Student: The target is a sigma factor from Microbacteriaceae, possibly a single domain of it: MLEGMVIDGLEIPDDGTTRVDRVGVLLGRIAEGDESAFARLYDLLSPRVFGLIVATVGDRAQSERVLQDVFLEVWRAAARFAPAGERGRPWVLAIAQRRAADAATA

The starting binder is this nanobody: EVQLQASGGGFVQPGGSLRLSCAASGSISSLFAVGWFRQAPGKEREFVSAIITRPSGRSYYADSVKGRFTISRDNSKNTVYLQMNSLRAEDTATYYCAPTLFPDRPGSYSYWGQGTQVTVSS

Modelled complex:
Amino acid sequence: MLEGMVIDGLEIPDDGTTRVDRVGVLLGRIAEGDESAFARLYDLLSPRVFGLIVATVGDRAQSERVLQDVFLEVWRAAARFAPAGERGRPWVLAIAQRRAADAATA
Amino acid sequence: EVQLQASGGGFVQPGGSLRLSCAASGSISSLFAVGWFRQAPGKEREFVSAIITRPSGRSYYADSVKGRFTISRDNSKNTVYLQMNSLRAEDTATYYCAPTLFPDRPGSYSYWGQGTQVTVSS
Repeated sequence: MLEGMVIDGLEIPDDGTTRVDRVGVLLGRIAEGDESAFARLYDLLSPRVFGLIVATVGDRAQSERVLQDVFLEVWRAAARFAPAGERGRPWVLAIAQRRAADAATA
Repeated sequence: EVQLQASGGGFVQPGGSLRLSCAASGSISSLFAVGWFRQAPGKEREFVSAIITRPSGRSYYADSVKGRFTISRDNSKNTVYLQMNSLRAEDTATYYCAPTLFPDRPGSYSYWGQGTQVTVSS
């Protein structure tokens, strides 16, 4: 539920610099072996990640393999996510971009 | 990098049993899940079963094999097994094992290595 301050029927949205890093929270749980958090992260990000991969790689079968490799890396590397200096969504997307680029040039 | 090798296929009569093995080159605990998939000639590849290699050990089965197939793991041998009972002609296929994520979600399965042939014929 989005809550905002209302003045004369105008809602003022909360600014993004104080927002909870939902992806980062999930990564922290994944680092501890939380399978449900991993499933939630996959559901949340896999459509965007797949779109990024297809745009780079083109081939559907190869893109599906890269998608799996991205999330396997997320699972294995979540403990290295540093929430003080990083945000979760860009961290995952950087992995996706690197693996897609590697697949495209192989 | 952990590599998986499927084995144990063969010829069997309908109603018979086989056990397939998926042997890993390293620890299966370093993976999230291992899945079994199959492909018959001229057909699309099909999910069969998967097991989470993390402590939960949750197992998944395609509806077509529920009650007949059982997936299990032996961490000390770094091997996942598929026990196939009450085999039918329609189970004839090449069977593959592969690292996987969530087999009940789109795009959640991976690259296949060599498979093992299962032939069920009367």

How does it sit?

Tutor: Every structure here is computed, and every verdict on binding comes from a predicted interface rather than a measurement. Numbering runs sequentially along each chain, not by an antibody scheme.

The nanobody lies against a mostly helical surface. In CDR3, Leu101 and Phe102 cover a patch around target Phe38 and Tyr42, Arg105 forms a salt bridge with target Asp43, and Pro99 and Ser110 hydrogen-bond to target Gln68. Phe32 in CDR1 and Arg54 in CDR2 both rest against target Trp75.

Student: Taking that as the working design, what does Leu101Asn/Tyr109Asn do?

Tutor: It is predicted to bind far worse. Leu101 lay against target Phe38, Tyr42, Gln68, Phe71 and Leu72, while Tyr109 was peripheral. The variant has no reliable placement. A polar amide probably suits that greasy patch poorly, though the edits are not separated.

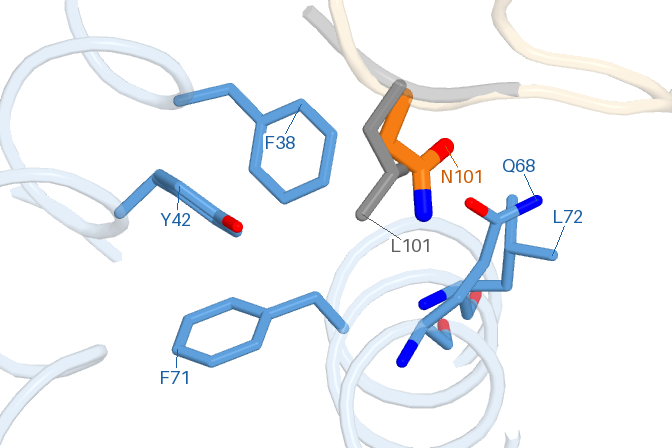
Leu101Asn overlaid on the earlier pose, with the old side chain gray, the new one orange, and target residues including Phe38 and Tyr42 blue. Throughout, dashed lines are the polar contacts of just the one model drawn; the text goes by what most predictions agree on, which may be fewer bonds.

Student: And Phe32Leu/Arg105Asn?

Tutor: This design underperforms badly in silico and cannot be placed with confidence. It gives up both the aromatic ring against target Phe38 and Trp75 and the charge paired with target Asp43. Either loss could be responsible.

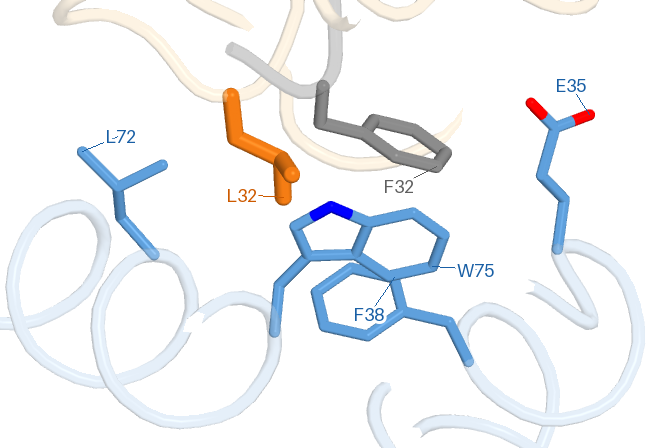
Phe32Leu beside target Glu35, Phe38, Leu72 and Trp75.

Student: What about Ile52Tyr/Pro55Ile in CDR2?

Tutor: The pair is predicted to diminish binding sharply, leaving no dependable pose. Ile52 only grazed target Glu35 and Pro55 had no lasting contact, so lost contacts explain little. Tyrosine may crowd the site, or removing proline may reshape the loop.

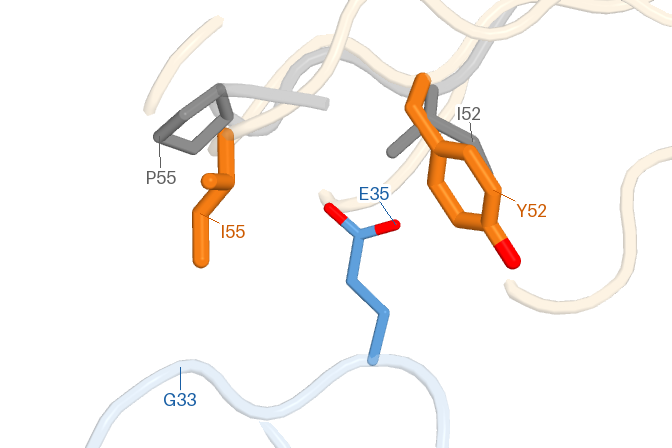
Ile52Tyr/Pro55Ile overlaid on the earlier pose, near target Gly33 and Glu35.

Student: How does Phe32Tyr/Ile52His fare?

Tutor: It is predicted to bind better and becomes the working design. Tyr32 keeps the ring's contacts with target Glu35, Phe38 and Trp75. His52 now presses against that glutamate and hydrogen-bonds to it, which an isoleucine side chain cannot do. That plausibly helps, even though Leu101 loses its packing with target Leu72.

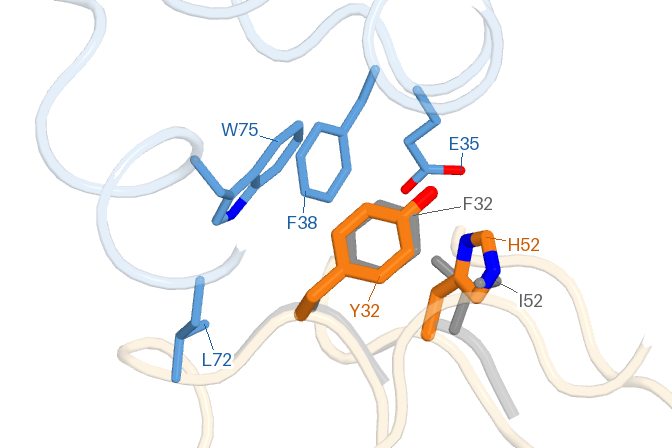
Phe32Tyr/Ile52His with target Glu35, Phe38, Leu72 and Trp75.

Student: From there, Pro106Val/Ser110Leu?

Tutor: That underperforms in silico. Ser110 lay against target Arg65 and made a backbone hydrogen bond to target Gln68; leucine keeps neither, perhaps because it is too bulky. Val106 also loses proline's faint contact with target Tyr42.

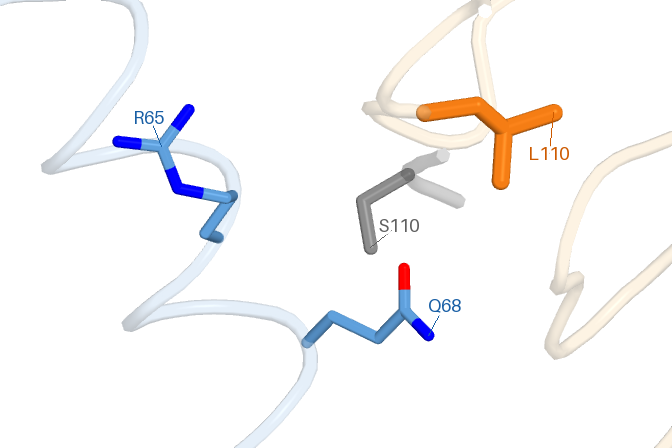
Ser110Leu near target Arg65 and Gln68.

Student: What happens with Tyr32Phe/Ser110Ala?

Tutor: Predicted binding is about the same, so the working design stays. Phe32 meets the same neighbours as tyrosine, and Ala110 nestles against target Glu64 and Arg65. The backbone bond to target Gln68 passes from position 110 to Ser108, and Tyr111 gains contact with target Asp69, so the changes may balance.

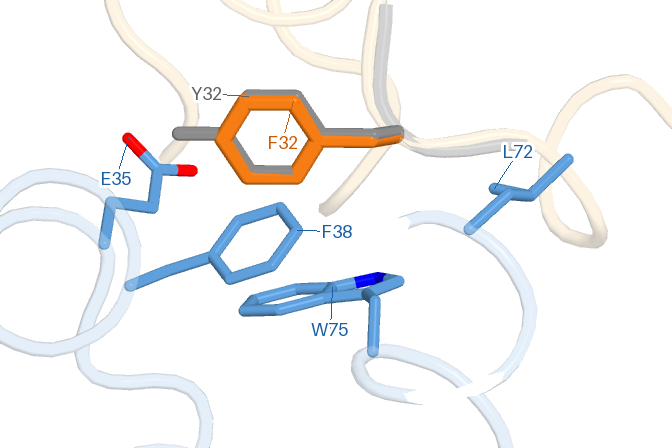
Tyr32Phe among target Glu35, Phe38, Leu72 and Trp75.

Student: And Leu31Pro/Tyr32His?

Tutor: It is predicted to bind worse. His32 still meets target Phe38 and Trp75 and gains a hydrogen bond to target Glu35, but His52 loses its own. The histidines may compete for that partner. Position 31 remains marginal, although proline could strain CDR1.

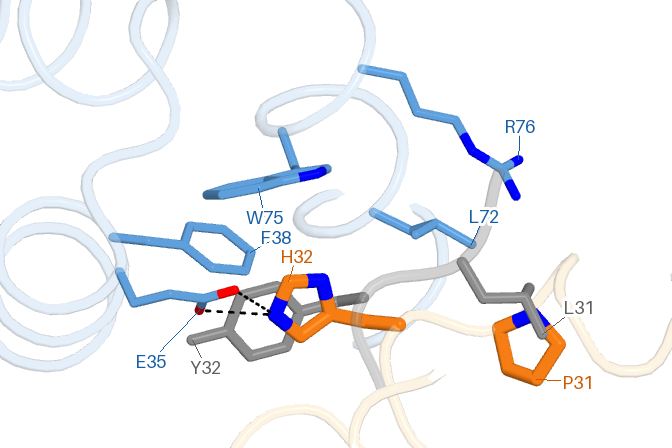
Leu31Pro/Tyr32His with target Glu35, Phe38, Trp75 and Arg76.

Student: What does Leu31Phe/Arg105Ile give?

Tutor: A design predicted to bind much worse, with no trustworthy pose. Leu31 merely brushed target Leu72 and Trp75, whereas Arg105 lay along target Tyr42 and paired with target Asp43. Isoleucine cannot form that salt bridge, making it the likelier culprit, though not an isolated one.

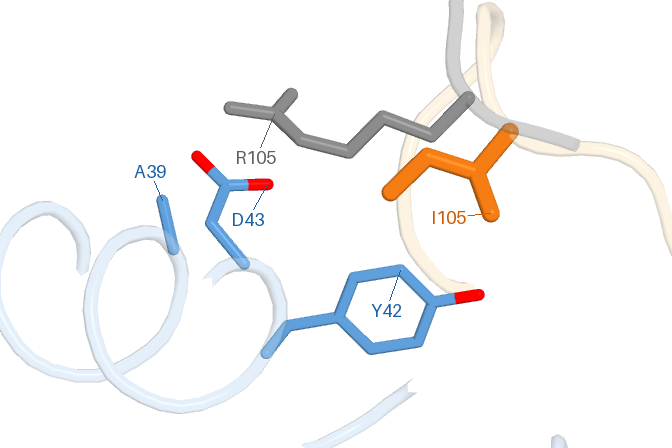
Arg105Ile beside target Ala39, Tyr42 and Asp43.

Student: How about Pro106Arg/Tyr109Thr?

Tutor: It outperforms the working design in silico, and both edits are carried forward. The contacts do not explain why: before and after, position 106 only skims target Tyr42, and position 109 target Gln68.

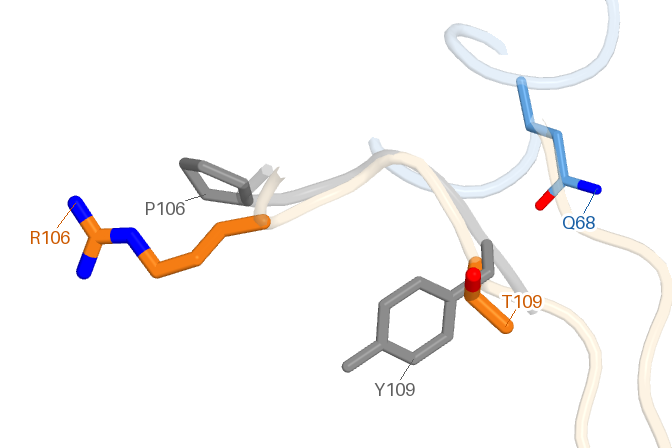
Pro106Arg/Tyr109Thr with target Gln68.

Student: Then Ser108Thr/Tyr111Trp?

Tutor: These edits are predicted to diminish binding greatly. Tyr111 lay across target Arg65, Gln68 and Asp69, hydrogen-bonding to the aspartate. Tryptophan makes only glancing contact, perhaps because its larger ring fits poorly and lacks the hydroxyl. Position 108 touches lightly either way, but its edit may contribute.

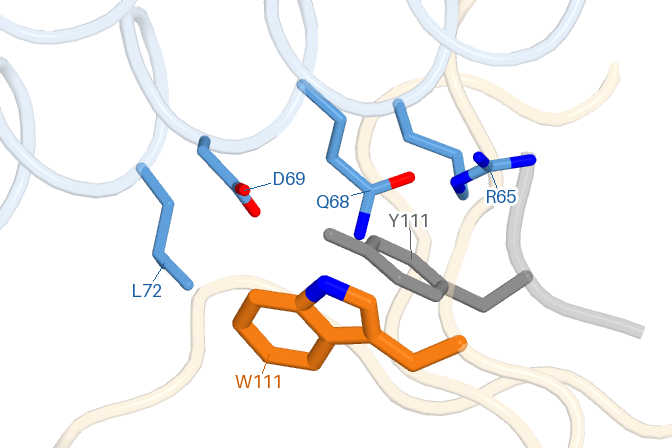
Tyr111Trp near target Arg65, Gln68, Asp69 and Leu72.

Student: What does Leu101Ala do alone?

Tutor: It is predicted to bind far worse. Leucine spanned target Phe38, Tyr42 and Gln68, while alanine packs only against the phenylalanine. Ala101 and Thr100 gain hydrogen bonds to target Gln68, but Pro99 and Ser110 lose theirs, and Ser30 loses its bond to target Arg76. Leucine's bulk seems to seat the wider interface.

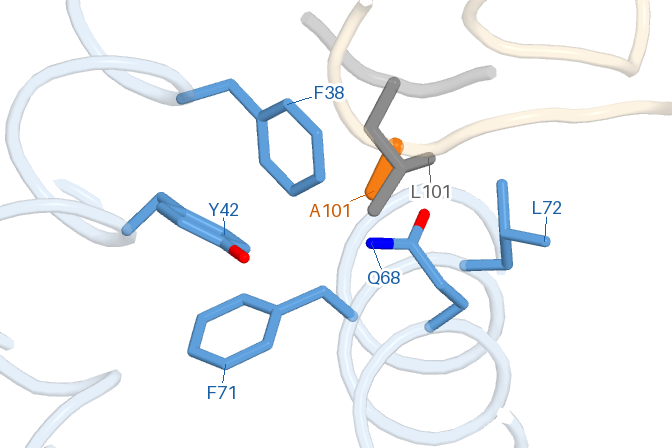
Leu101Ala with target Phe38, Tyr42, Gln68, Phe71 and Leu72.

Student: And Pro99Phe/Tyr111Thr?

Tutor: In silico it underperforms by a wide margin, and its placement is uncertain. Pro99 bonded to target Gln68 through its backbone, which a bulky replacement could shift. Threonine is probably also too short to reproduce Tyr111's reach to target Asp69.

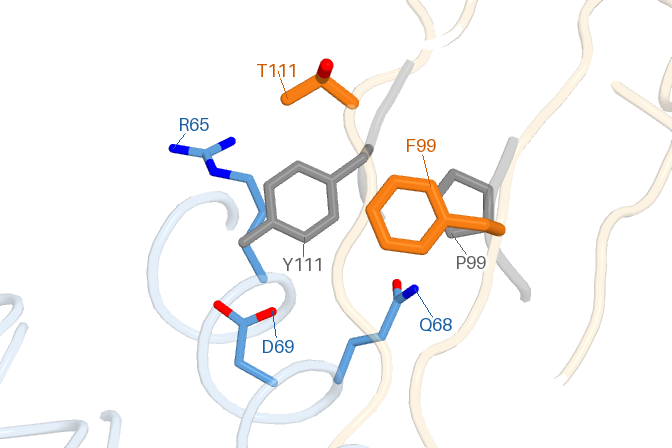
Pro99Phe/Tyr111Thr overlaid on the earlier pose, with target Arg65, Gln68 and Asp69.

Student: What about Asp104Gly?

Tutor: It is predicted to boost binding and joins the working design. Neither residue holds a steady contact with the target, but Ser108 gains a backbone hydrogen bond to target Gln68. Glycine may let CDR3 settle more comfortably, or shedding a negative charge may help near an acidic surface.

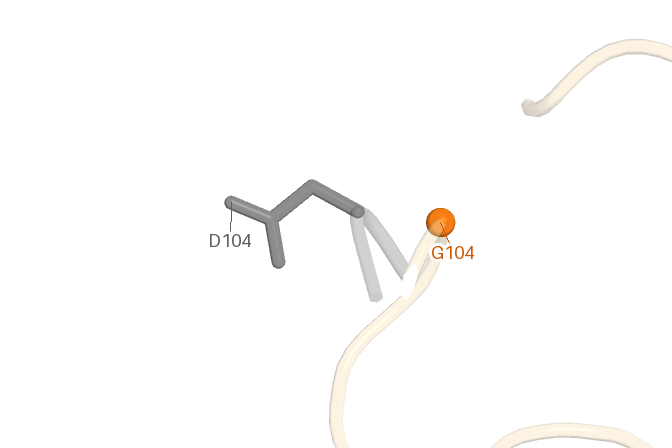
Asp104Gly, with no target residue close enough to be drawn.

Student: How does Tyr32Thr compare?

Tutor: It is predicted to bind much worse, and no convincing pose emerges. Tyrosine covered target Glu35, Phe38 and Trp75, and a short, branched side chain probably cannot replace that broad, flat surface.

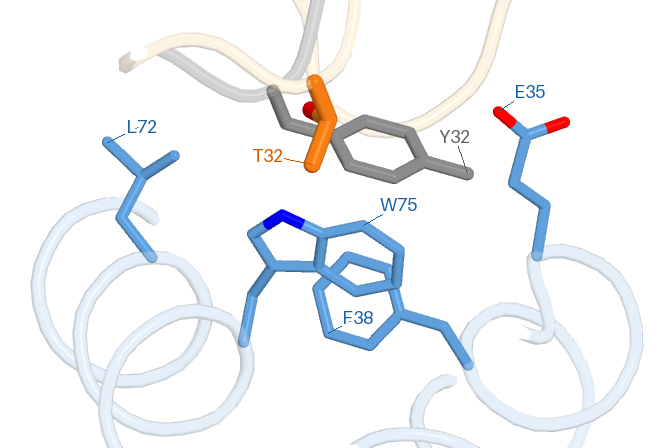
Tyr32Thr beside target Glu35, Phe38, Leu72 and Trp75.

Student: And Tyr32Phe/Ser108Ala?

Tutor: Predicted binding is essentially unchanged, and neither edit is kept. Phenylalanine again preserves the ring's contacts, suggesting that the hydroxyl is dispensable. Ser108 hydrogen-bonded to target Tyr42 and Gln68, and alanine reaches both through its backbone.

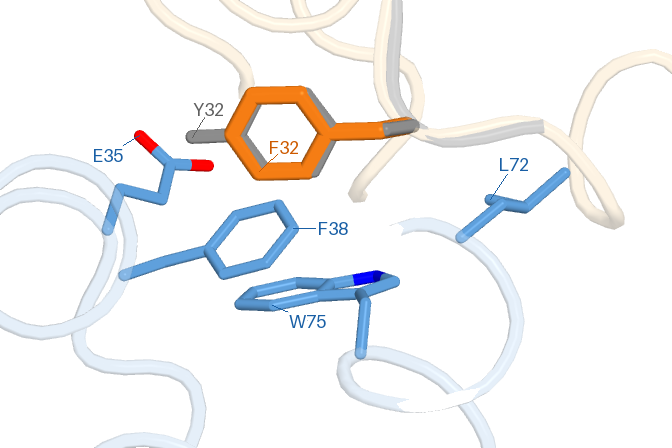
Tyr32Phe with target Glu35, Phe38, Leu72 and Trp75.

Student: What comes of Pro99Ala?

Tutor: This edit is predicted to diminish binding severely, leaving no reliable pose. Alanine could in principle make the same backbone bond to target Gln68, so proline's contribution is probably to hold the base of CDR3 in shape.

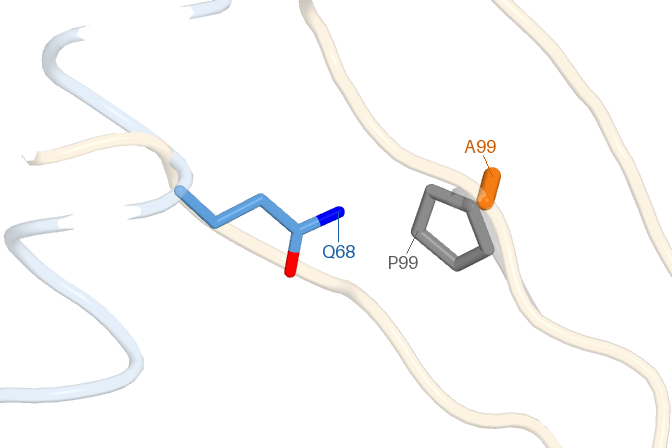
Pro99Ala overlaid on the earlier pose, beside target Gln68.

Student: How about Arg106Trp/Ser110His?

Tutor: It underperforms heavily in silico. In the working design, Arg106 now lies against target Phe50 and Glu64 with a backbone bond to target Tyr42, despite the like charge of target Arg60 nearby. Tryptophan hardly engages. Ser110 hydrogen-bonded to target Glu64 and Gln68, while histidine retains only contact with target Arg65. Arg105's packing and Ser108's bond to target Gln68 also go, suggesting that the bulky rings displace the loop.

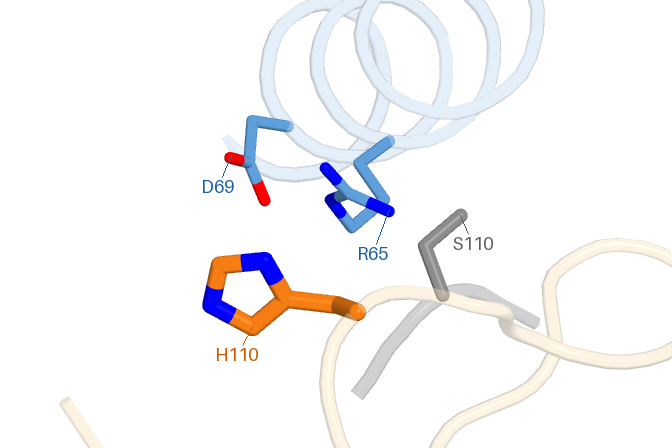
Ser110His near target Arg65 and Asp69, with the old binder overlaid on the new pose.

Student: What does Arg54Trp do?

Tutor: It is predicted to bind far worse, without a settled pose. Arg54 fitted against target Gly33 and Trp75. A rigid indole may not fit where that flexible chain did, and the positive charge may have suited nearby target Glu32 and Glu35.

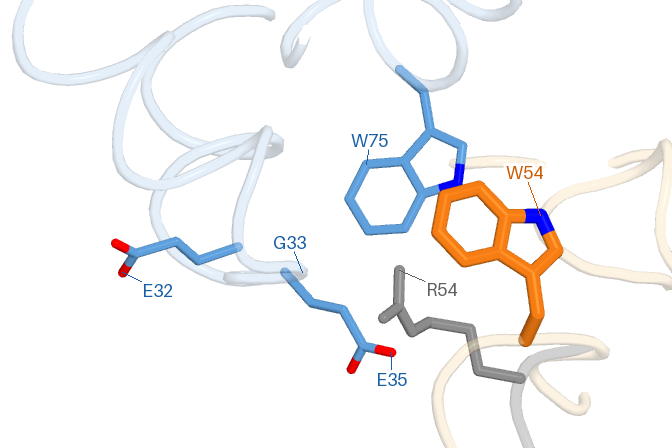
Arg54Trp overlaid on the earlier pose, with target Glu32, Gly33, Glu35 and Trp75.

Student: And Arg105Glu?

Tutor: The charge reversal is predicted to diminish binding drastically, and the variant cannot be reliably placed. Arginine lay on target Tyr42 and formed the salt bridge with target Asp43, which would be expected to repel glutamate.

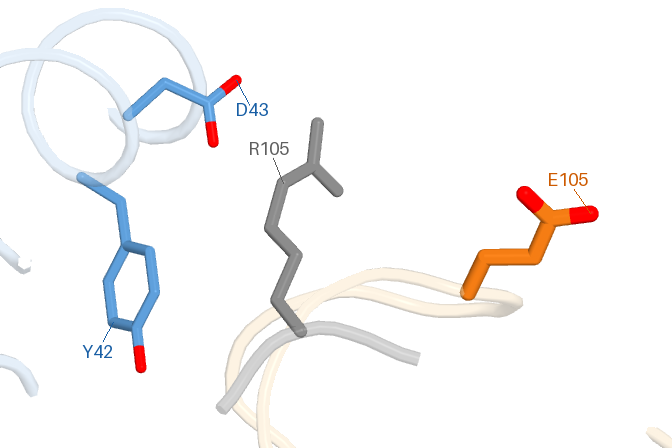
Arg105Glu overlaid on the earlier pose, beside target Tyr42 and Asp43.

Student: Which design comes out best overall?

Tutor: The one carrying Phe32Tyr/Ile52His/Asp104Gly/Pro106Arg/Tyr109Thr. It is predicted to bind far better than the start, with a confidently modelled interface. Its sequence is: EVQLQASGGGFVQPGGSLRLSCAASGSISSLYAVGWFRQAPGKEREFVSAIHTRPSGRSYYADSVKGRFTISRDNSKNTVYLQMNSLRAEDTATYYCAPTLFPGRRGSTSYWGQGTQVTVSS

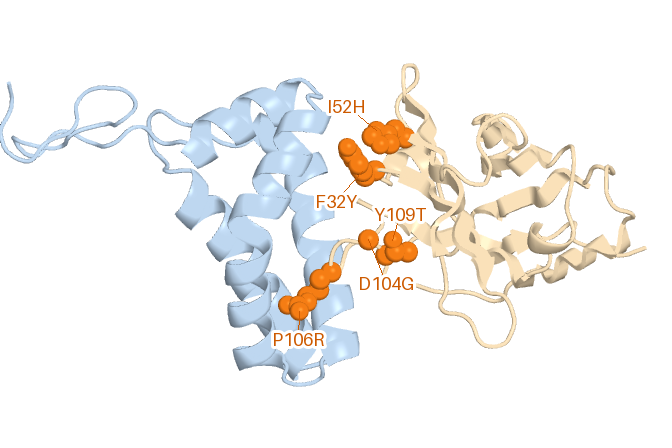
The whole final complex, with the target pale blue, the binder pale orange and the side chains that differ from the start as orange spheres.

Student: So what does this target want from a binder?

Tutor: The predictions favor hydrophobic cover for target Phe38, Tyr42 and Trp75, supplied by leucine at binder position 101 and tyrosine or phenylalanine at 32. Phe102 shares that patch, though no edit tests it. Around this core, they favor Arg105 opposite target Asp43, Arg54 against target Trp75, and probably the hydrogen-bonding His52 and Tyr111 opposite target Glu35 and Asp69, respectively.

They also favor a CDR3 whose backbone can reach target Gln68, with proline at 99, glycine at 104, and small residues such as serine or alanine at 108 and 110. Arg106 and Thr109 are supported only as a pair. They argue against shrinking 32 or 101, losing the positive charge at 105, replacing Pro99, putting tryptophan at 54 and, less certainly, adding bulk at 110.